The surface this binder covers is a patch of aromatic side chains and a proline, bordered by charged residues and a polar loop. It belongs to a bacterial cyclophilin-like domain-containing protein, and the sequence shown may be one domain of it.

Target: MTRIRLISGETVLTGTLDGTAVASDFAALLPLDLTLRDFHGIEQIADLPRALDTSAAPESYKPEAGDITLYAPWGNLAIFFRPFQESQGLVRLGRFDTPPDGLTDGPVRLERVD

The starting design is a helical minibinder of 83 residues: QRRRLNRFFARRFEAIEEASYEETGDGEVPERFRKFIRWVTRRPRVSAAAIEGLVDIKFYRLGVDSEELKDELIAVLEEFFAR

This is the structural model for those sequences.
Amino acid sequence: MTRIRLISGETVLTGTLDGTAVASDFAALLPLDLTLRDFHGIEQIADLPRALDTSAAPESYKPEAGDITLYAPWGNLAIFFRPFQESQGLVRLGRFDTPPDGLTDGPVRLERVD
Amino acid sequence: QRRRLNRFFARRFEAIEEASYEETGDGEVPERFRKFIRWVTRRPRVSAAAIEGLVDIKFYRLGVDSEELKDELIAVLEEFFAR
């Protein structure tokens, strides 16, 4: 499992990536500079520089607040700050230690810790 | 066995893509729709129940409310995977 932090201005959120194949593939991209934007008021999304290998992942996932996920059909990162229904194509990558109340749109840096 | 996306299916998906763009007016819809189609059609198999769930979530994320377009996409995908 991989420790991470997300840096948004002066805000720093810490979390953990899962030990799964897809989460390890995601960890290999770090560090990343991403542009977050709101999506439906329940998640923040960002494009990724390449597709991840989801061949071993379950077909669906029910997101919870604090989850770090991938929406495989678009290949984008999705960070949830509220729960949502079980979603085909959604893949869990990890979660933040404390669910964020929300994130401001704009640039963030995501990087490994330790 | 891999299924190839031939011109017959490509034209049908393109028609749904165009209608989805016309409904939403969102300039990101065409690329997001094409990404979805490429992703789903590269899968070796997708059950009918999974197709319905994928399309439901896809149209939610695209902002497309039309049940008619949703049903059409489901039908085309079911036909694609029945081959």

Its second and third helices face the target. Every structure and outcome here comes from computing and comparing predicted interfaces, not from measurement. Each step makes substitutions in the current lead, the best binder design up to that point.

## Step 1: W39L and Y60S

Binder W39 rests on target A72 and P73, while binder Y60 lies against target H40 and F84, with a backbone hydrogen bond to H40. What happens when W39L and Y60S replace both rings?

Result: The pair is predicted to be harmful, and the starting design stays. The variant has no reliable placement on the target. Lost aromatic packing is a likely cause, though neither position is tested alone.

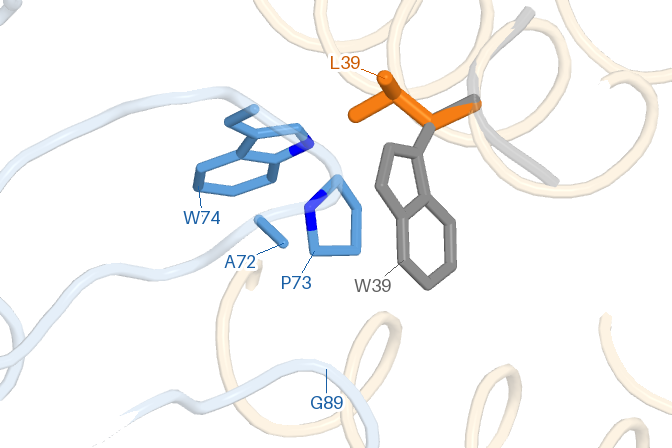
W39L overlaid on the earlier pose, with the old side chain gray, the new one orange, and target A72, P73, W74 and G89 blue. Only one of the repeated predictions is pictured each time, with dashes for its possible hydrogen bonds; the discussion ignores those that don't recur across predictions.

## Step 2: R32F and R61A

Binder R32 sits near target R37 and meets target W74 through packing and a backbone hydrogen bond. Binder R61 lies across target F39, Y71 and W74 and forms a salt bridge with E43. How do R32F and R61A fare?

Result: This variant is less likely to bind, by the model, and its pose is uncertain. Alanine offers neither arginine's long chain nor its charge, which may explain the loss, although R32F could contribute.

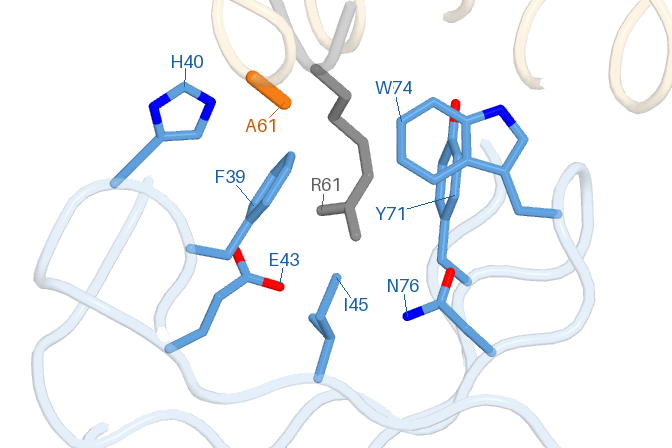
R61A overlaid on the earlier pose, near target F39, E43, Y71 and W74.

## Step 3: A50N and L54S

On the binder's third helix, A50 grazes target E59 and Q88, and L54 leans on target Q88. Do the polar substitutions A50N and L54S suit these polar neighbors?

Result: The change is computed to be unfavorable, with no dependable pose. Serine may be too short to cover Q88 as leucine does, since even a polar side chain has carbon atoms to pack against.

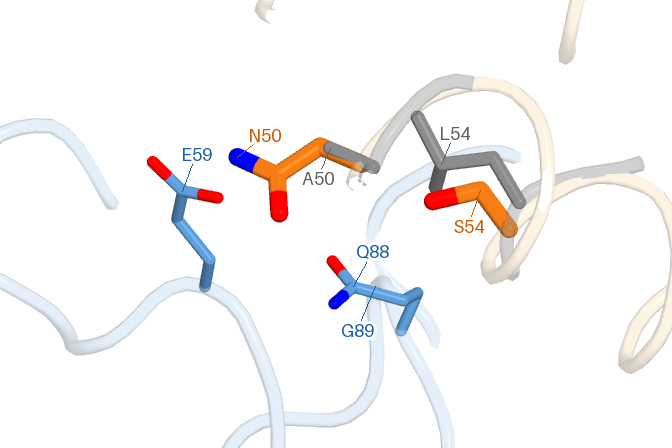
L54S and A50N overlaid on the earlier pose, near target E59, Q88 and G89.

## Step 4: E28G and R43A

Binder E28, on the second helix, forms a salt bridge with target R37. Binder R43, in a loop, just reaches target E59. What follows when E28G and R43A remove both charges?

Result: The substitutions are predicted to be deleterious, and the binder cannot be placed with confidence. Weaker charge attraction could be responsible, as could glycine's tendency to loosen a helix.

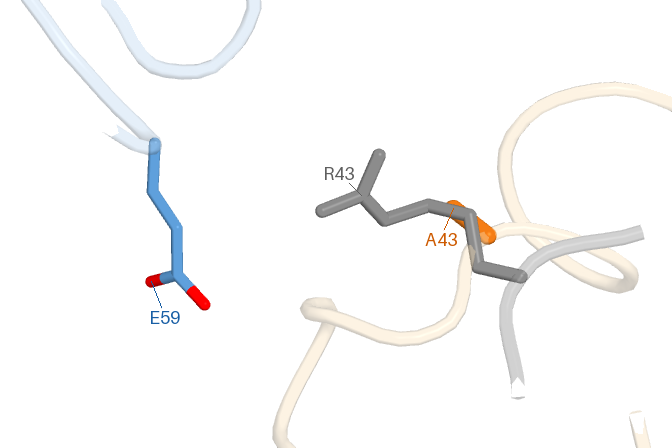
R43A beside target E59.

## Step 5: E28K and I57Y

Binder E28 pairs with target R37, and binder I57, on the third helix, nestles against target Y71, Q85 and S87. What comes of reversing a charge with E28K and adding a ring with I57Y?

Result: By the model, the design is less likely to bind, so the starting design remains the current lead. With no trustworthy pose, we can only infer that lysine may repel R37 or that tyrosine may crowd its neighbors.

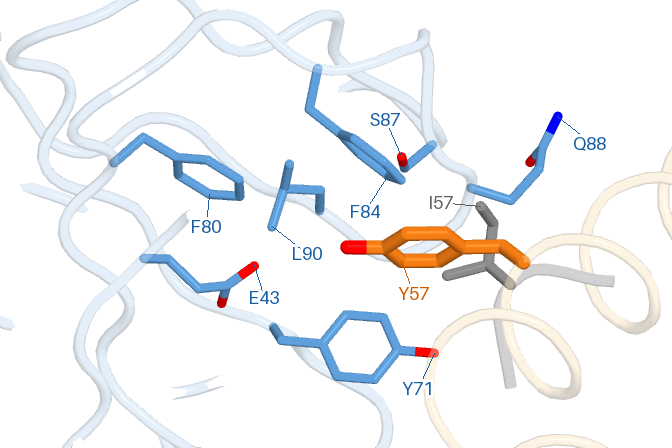
I57Y among target Y71, F84, S87 and Q88.

## Step 6: R7E and L54F

Binder R7, on the first helix, makes no lasting target contact, while binder L54 touches target Q88. How does the design respond to R7E and L54F?

Result: The pair is predicted to be beneficial, and both substitutions enter the current lead. Binder F54 covers target Q88 and also reaches G89, while binder E7 stays off the interface. The broader ring may help here, but the charge reversal could matter too.

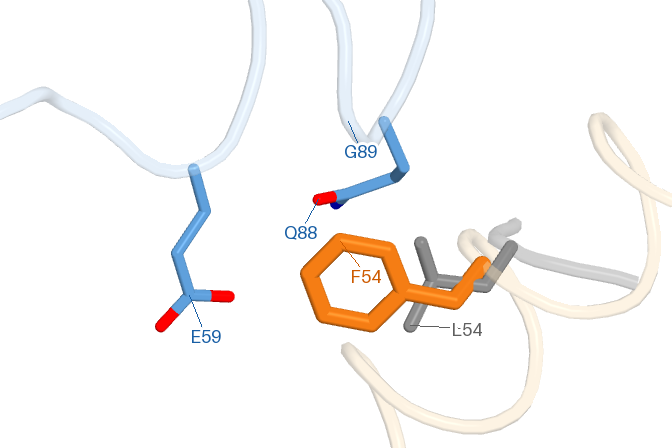
L54F with target E59, Q88 and G89.

## Step 7: E28M and I57T

In the current lead, E28 still pairs with target R37, and I57 contacts target Y71, S87 and Q88. Can E28M and I57T stand in for them?

Result: Together they are computed to be unfavorable and are dropped. No convincing pose emerges. Methionine cannot form a salt bridge, and threonine offers Y71 less nonpolar surface, so either could be at fault.

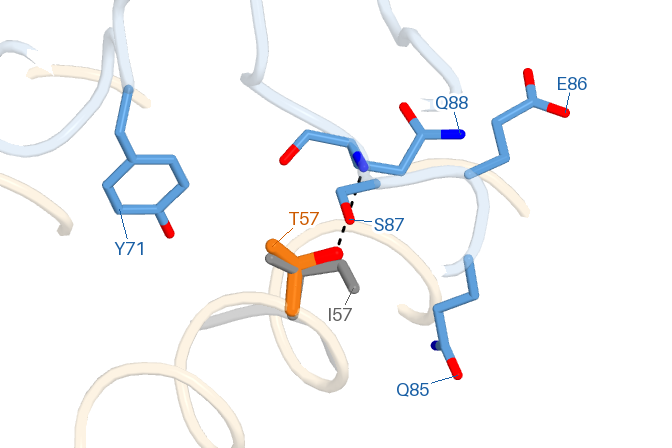
I57T beside target Y71, S87 and Q88.

## Step 8: A50R and I57T

Binder A50 only brushes target E59 and Q88, while binder I57 sits against target Y71, S87 and Q88. What if I57T comes with A50R instead?

Result: This combination is predicted to be strongly deleterious, and the current lead stays. The pose is again unreliable. Threonine is common to this step and the previous one, which casts suspicion on it, but no contacts explain the larger loss.

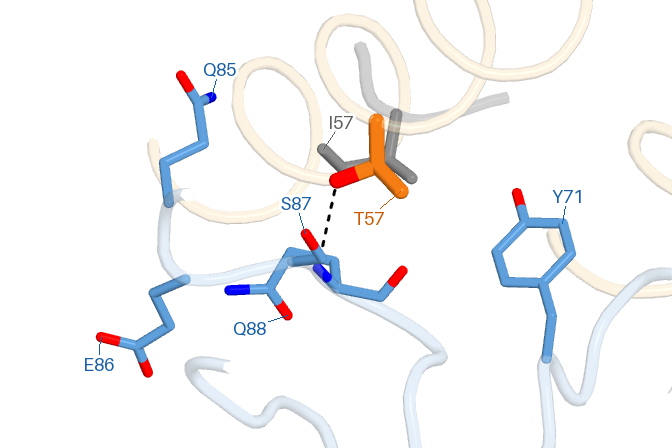
I57T with target Y71 and the loop from Q85 to Q88.

## Step 9: E31R and K58L

Binder E31, on the second helix, has no stable target contact. Binder K58, on the third, now only skims target Y71. What do E31R and K58L do?

Result: The design is far more likely to bind, by the model, and becomes the current lead. Binder L58 settles against target W74, while binder R31 finds no steady partner. Leucine plausibly suits the tryptophan ring better than a charged lysine, though the credit cannot be separated from E31R. The gain comes despite losing the salt bridge between binder E28 and target R37.

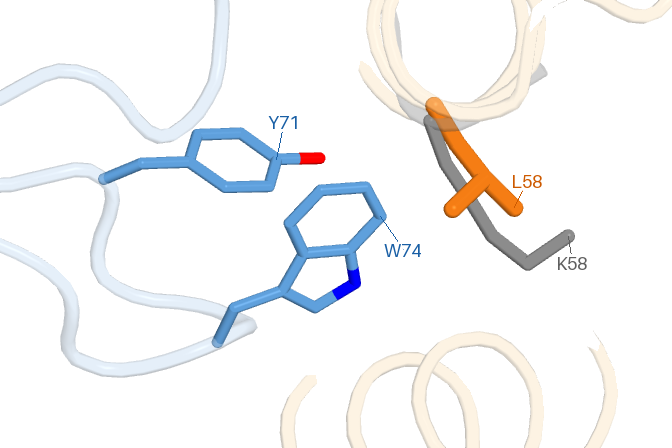
K58L with target Y71 and W74.

## Step 10: A50Y and L58Y

Binder A50 lies at the fringe of target E59 and Q88, and binder L58 rests on target W74. How do two tyrosines, A50Y and L58Y, compare?

Result: They are computed to be highly unfavorable and are not kept. Binder Y50 meets target Q88, and binder Y58 still touches target W74. Binder R31 gains a salt bridge to target D47, binder I57 reaches target Q85, and target G89 trades binder F54 for W39. These contacts do not explain the loss, a reminder that touching more need not mean fitting better.

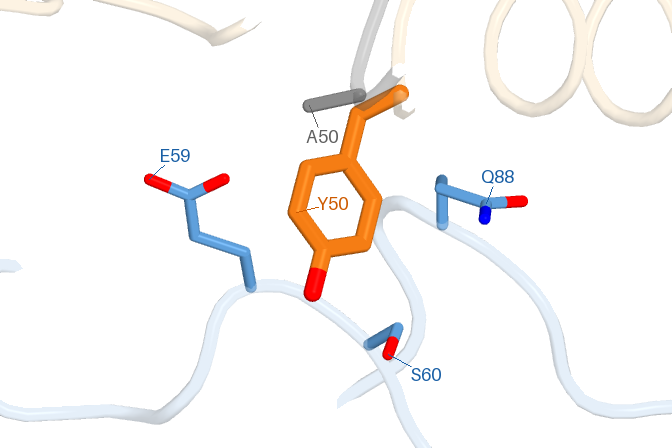
A50Y near target E59, S60 and Q88.

## Step 11: L58M and R61V

Binder L58 and R61 share target W74, and R61 also engages target F39, Y71 and E43. Does this aromatic patch suit the nonpolar pair L58M and R61V?

Result: The change is predicted to be very harmful, and the current lead holds. Binder M58 only grazes target Y71 and W74. Binder V61 keeps target F39 and W74 but loses Y71 and the salt bridge. Nonpolar character alone seems insufficient where shape, reach and charge also count.

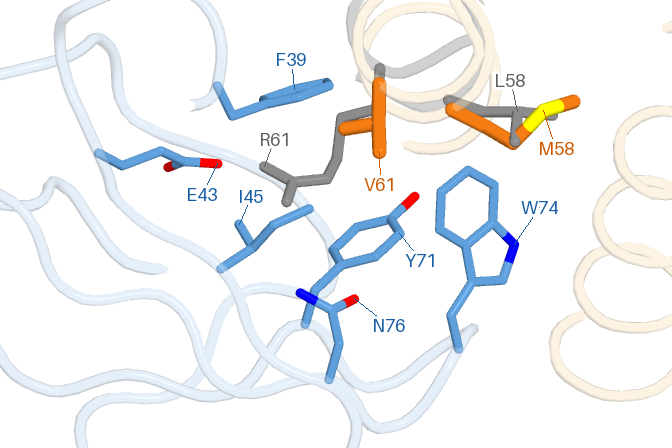
R61V and L58M with target F39, E43, Y71 and W74.

## Step 12: R32N and I57V

Binder R32 contacts target W74 but lies close to the like charge of target R37. Binder I57 now touches target Y71 and S87. What is the effect of shortening both, with R32N and I57V?

Result: The pair is predicted to be neutral and is not carried forward. Binder N32 retains the packing and backbone hydrogen bond with W74, binder V57 keeps both neighbors, and binder E28 regains its bridge to R37. Both positions appear to tolerate a smaller residue that preserves these contacts.

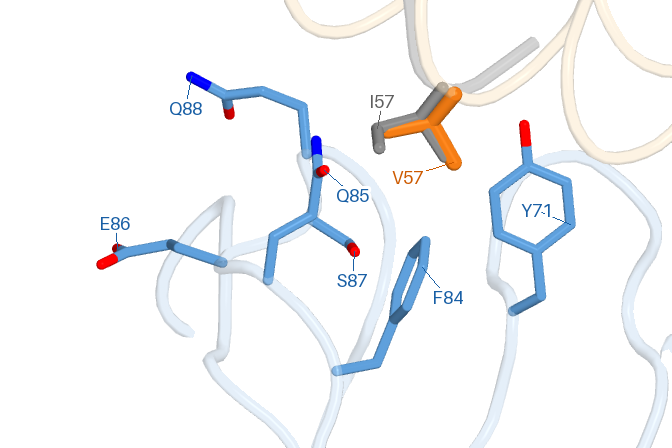
I57V with target Y71 and the loop from F84 to Q88.

## Step 13: E17A and F54L

Binder E17, on the first helix, has no consistent contact with the target. Binder F54 covers target Q88 and G89. What happens when E17A accompanies F54L, a return to the starting residue?

Result: This is predicted to be helpful, and the variant becomes the current lead. Binder L54 keeps target Q88 but not G89, binder I57 picks up target Q85, and binder A17 stays off the interface. Leucine may let the helix settle differently, or alanine may stabilize the fold. Either way, the gain in step 6 cannot simply be assigned to phenylalanine.

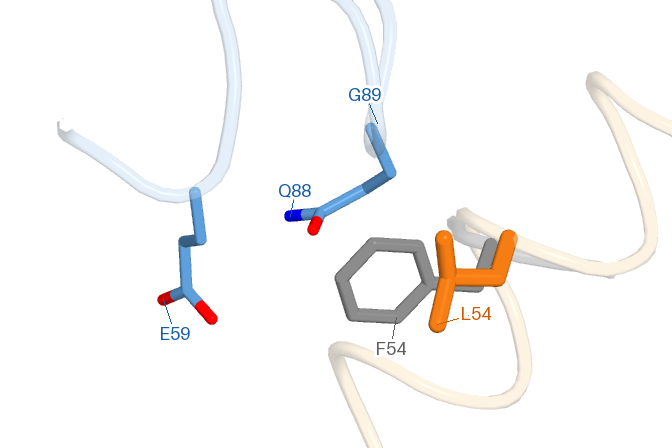
F54L beside target E59, Q88 and G89.

## Step 14: R32D and R61Q

Binder R32 touches target W74 near R37, and binder R61 spans target F39, Y71 and W74 while pairing with E43. How do the acidic R32D and the uncharged R61Q perform?

Result: By the model, this design is much less likely to bind, and it is set aside. Its placement is uncertain. Glutamine, like alanine and valine before it, cannot form the E43 salt bridge, which suggests a common cause, although R32D may add to it.

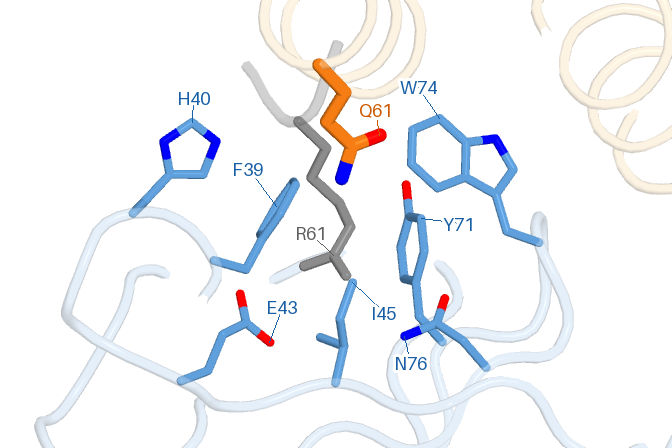
R61Q among target F39, E43, Y71 and W74.

## Step 15: I57T and E68A

Binder I57 lies against target Y71, Q85 and S87. Binder E68, on the fourth helix, has no regular target partner. What do I57T and E68A bring?

Result: They are computed to be unfavorable and are discarded. Binder T57 keeps Y71 and S87 and hydrogen-bonds to the backbone of target Q88, but loses Q85. Binder A68 makes no steady contact. The new bond probably fails to repay the cost of taking a hydroxyl out of water, consistent with both earlier I57T variants.

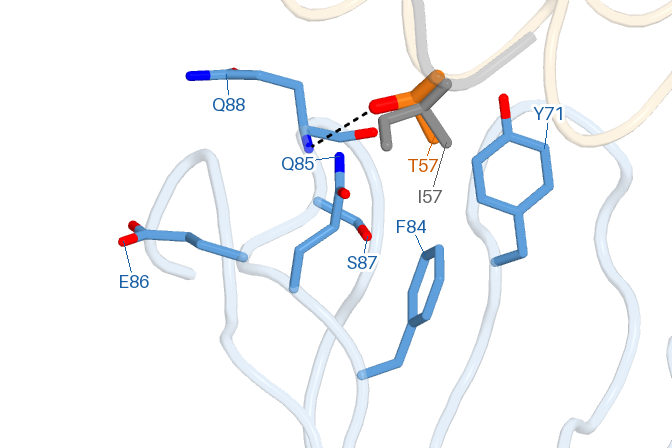
I57T with target Y71, Q85, S87 and Q88.

## Step 16: A10R and A50R

Binder A10, on the first helix, is off the interface, and binder A50 scarcely reaches target E59 and Q88. What changes with two arginines, A10R and A50R?

Result: The pair is predicted to be harmless but no better, so the current lead stays. Binder R50 packs and forms a salt bridge with target E59 and hydrogen-bonds to target Q88, while binder R10 has no stable partner. Such polar contacts may only replace those made with water. The result also hints that A50R alone does not account for the loss in step 8.

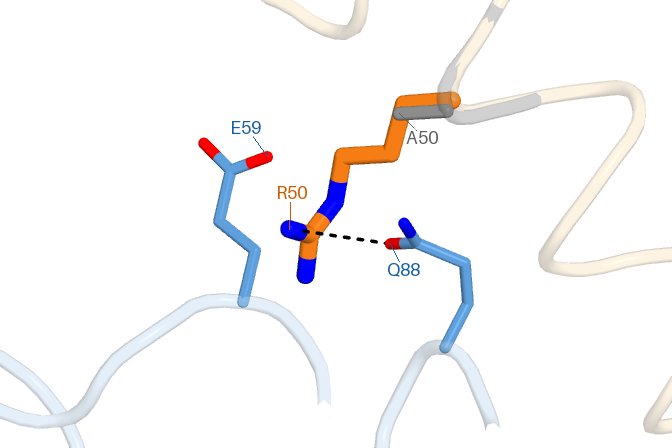
A50R with target E59 and Q88.

## What this target wants

The best design overall comes from step 13: QRRRLNEFFARRFEAIAEASYEETGDGEVPRRFRKFIRWVTRRPRVSAAAIEGLVDILFYRLGVDSEELKDELIAVLEEFFAR

It carries R7E, E17A, E31R and K58L, with position 54 back at leucine. Its interface is confidently predicted, and by the model it is far more likely to bind than the start. Of the changed residues, only L58 steadily touches the target.

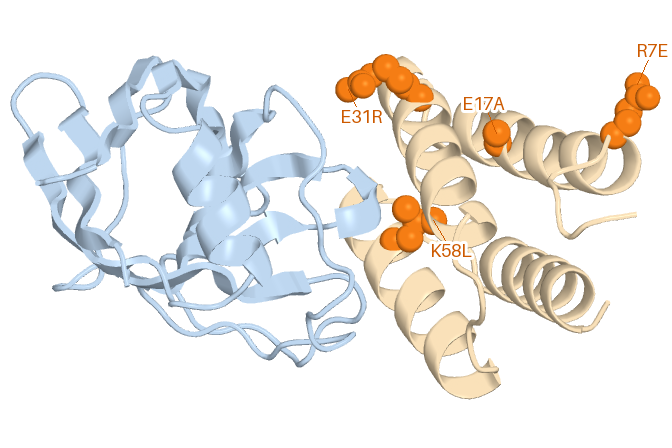
The final complex, with the target pale blue, the binder pale orange and the side chains that differ from the start as orange spheres.

The predictions favor a binder that surrounds target W74, here with R32, K35, L58, R61 and L62. Leucine is the preferred residue among those tried at binder position 58, and asparagine appears acceptable at 32. At 61 they favor arginine, which both lies along the aromatic patch and pairs with target E43. Binder position 57 suits a branched nonpolar residue, isoleucine or valine, against target Y71, and 54 suits leucine or phenylalanine against target Q88. The best design also keeps its aromatic F36 and W39 on target P73, and its Y60 on target H40 and F84.

Because substitutions come in pairs, these preferences remain inferences. The predictions argue against replacing binder R61, removing the rings at 39 and 60 together, and using serine at 54, threonine or tyrosine at 57, or methionine or tyrosine at 58. Extra polar contacts from position 50 bring no evident predicted gain, and the salt bridge from binder E28 appears dispensable.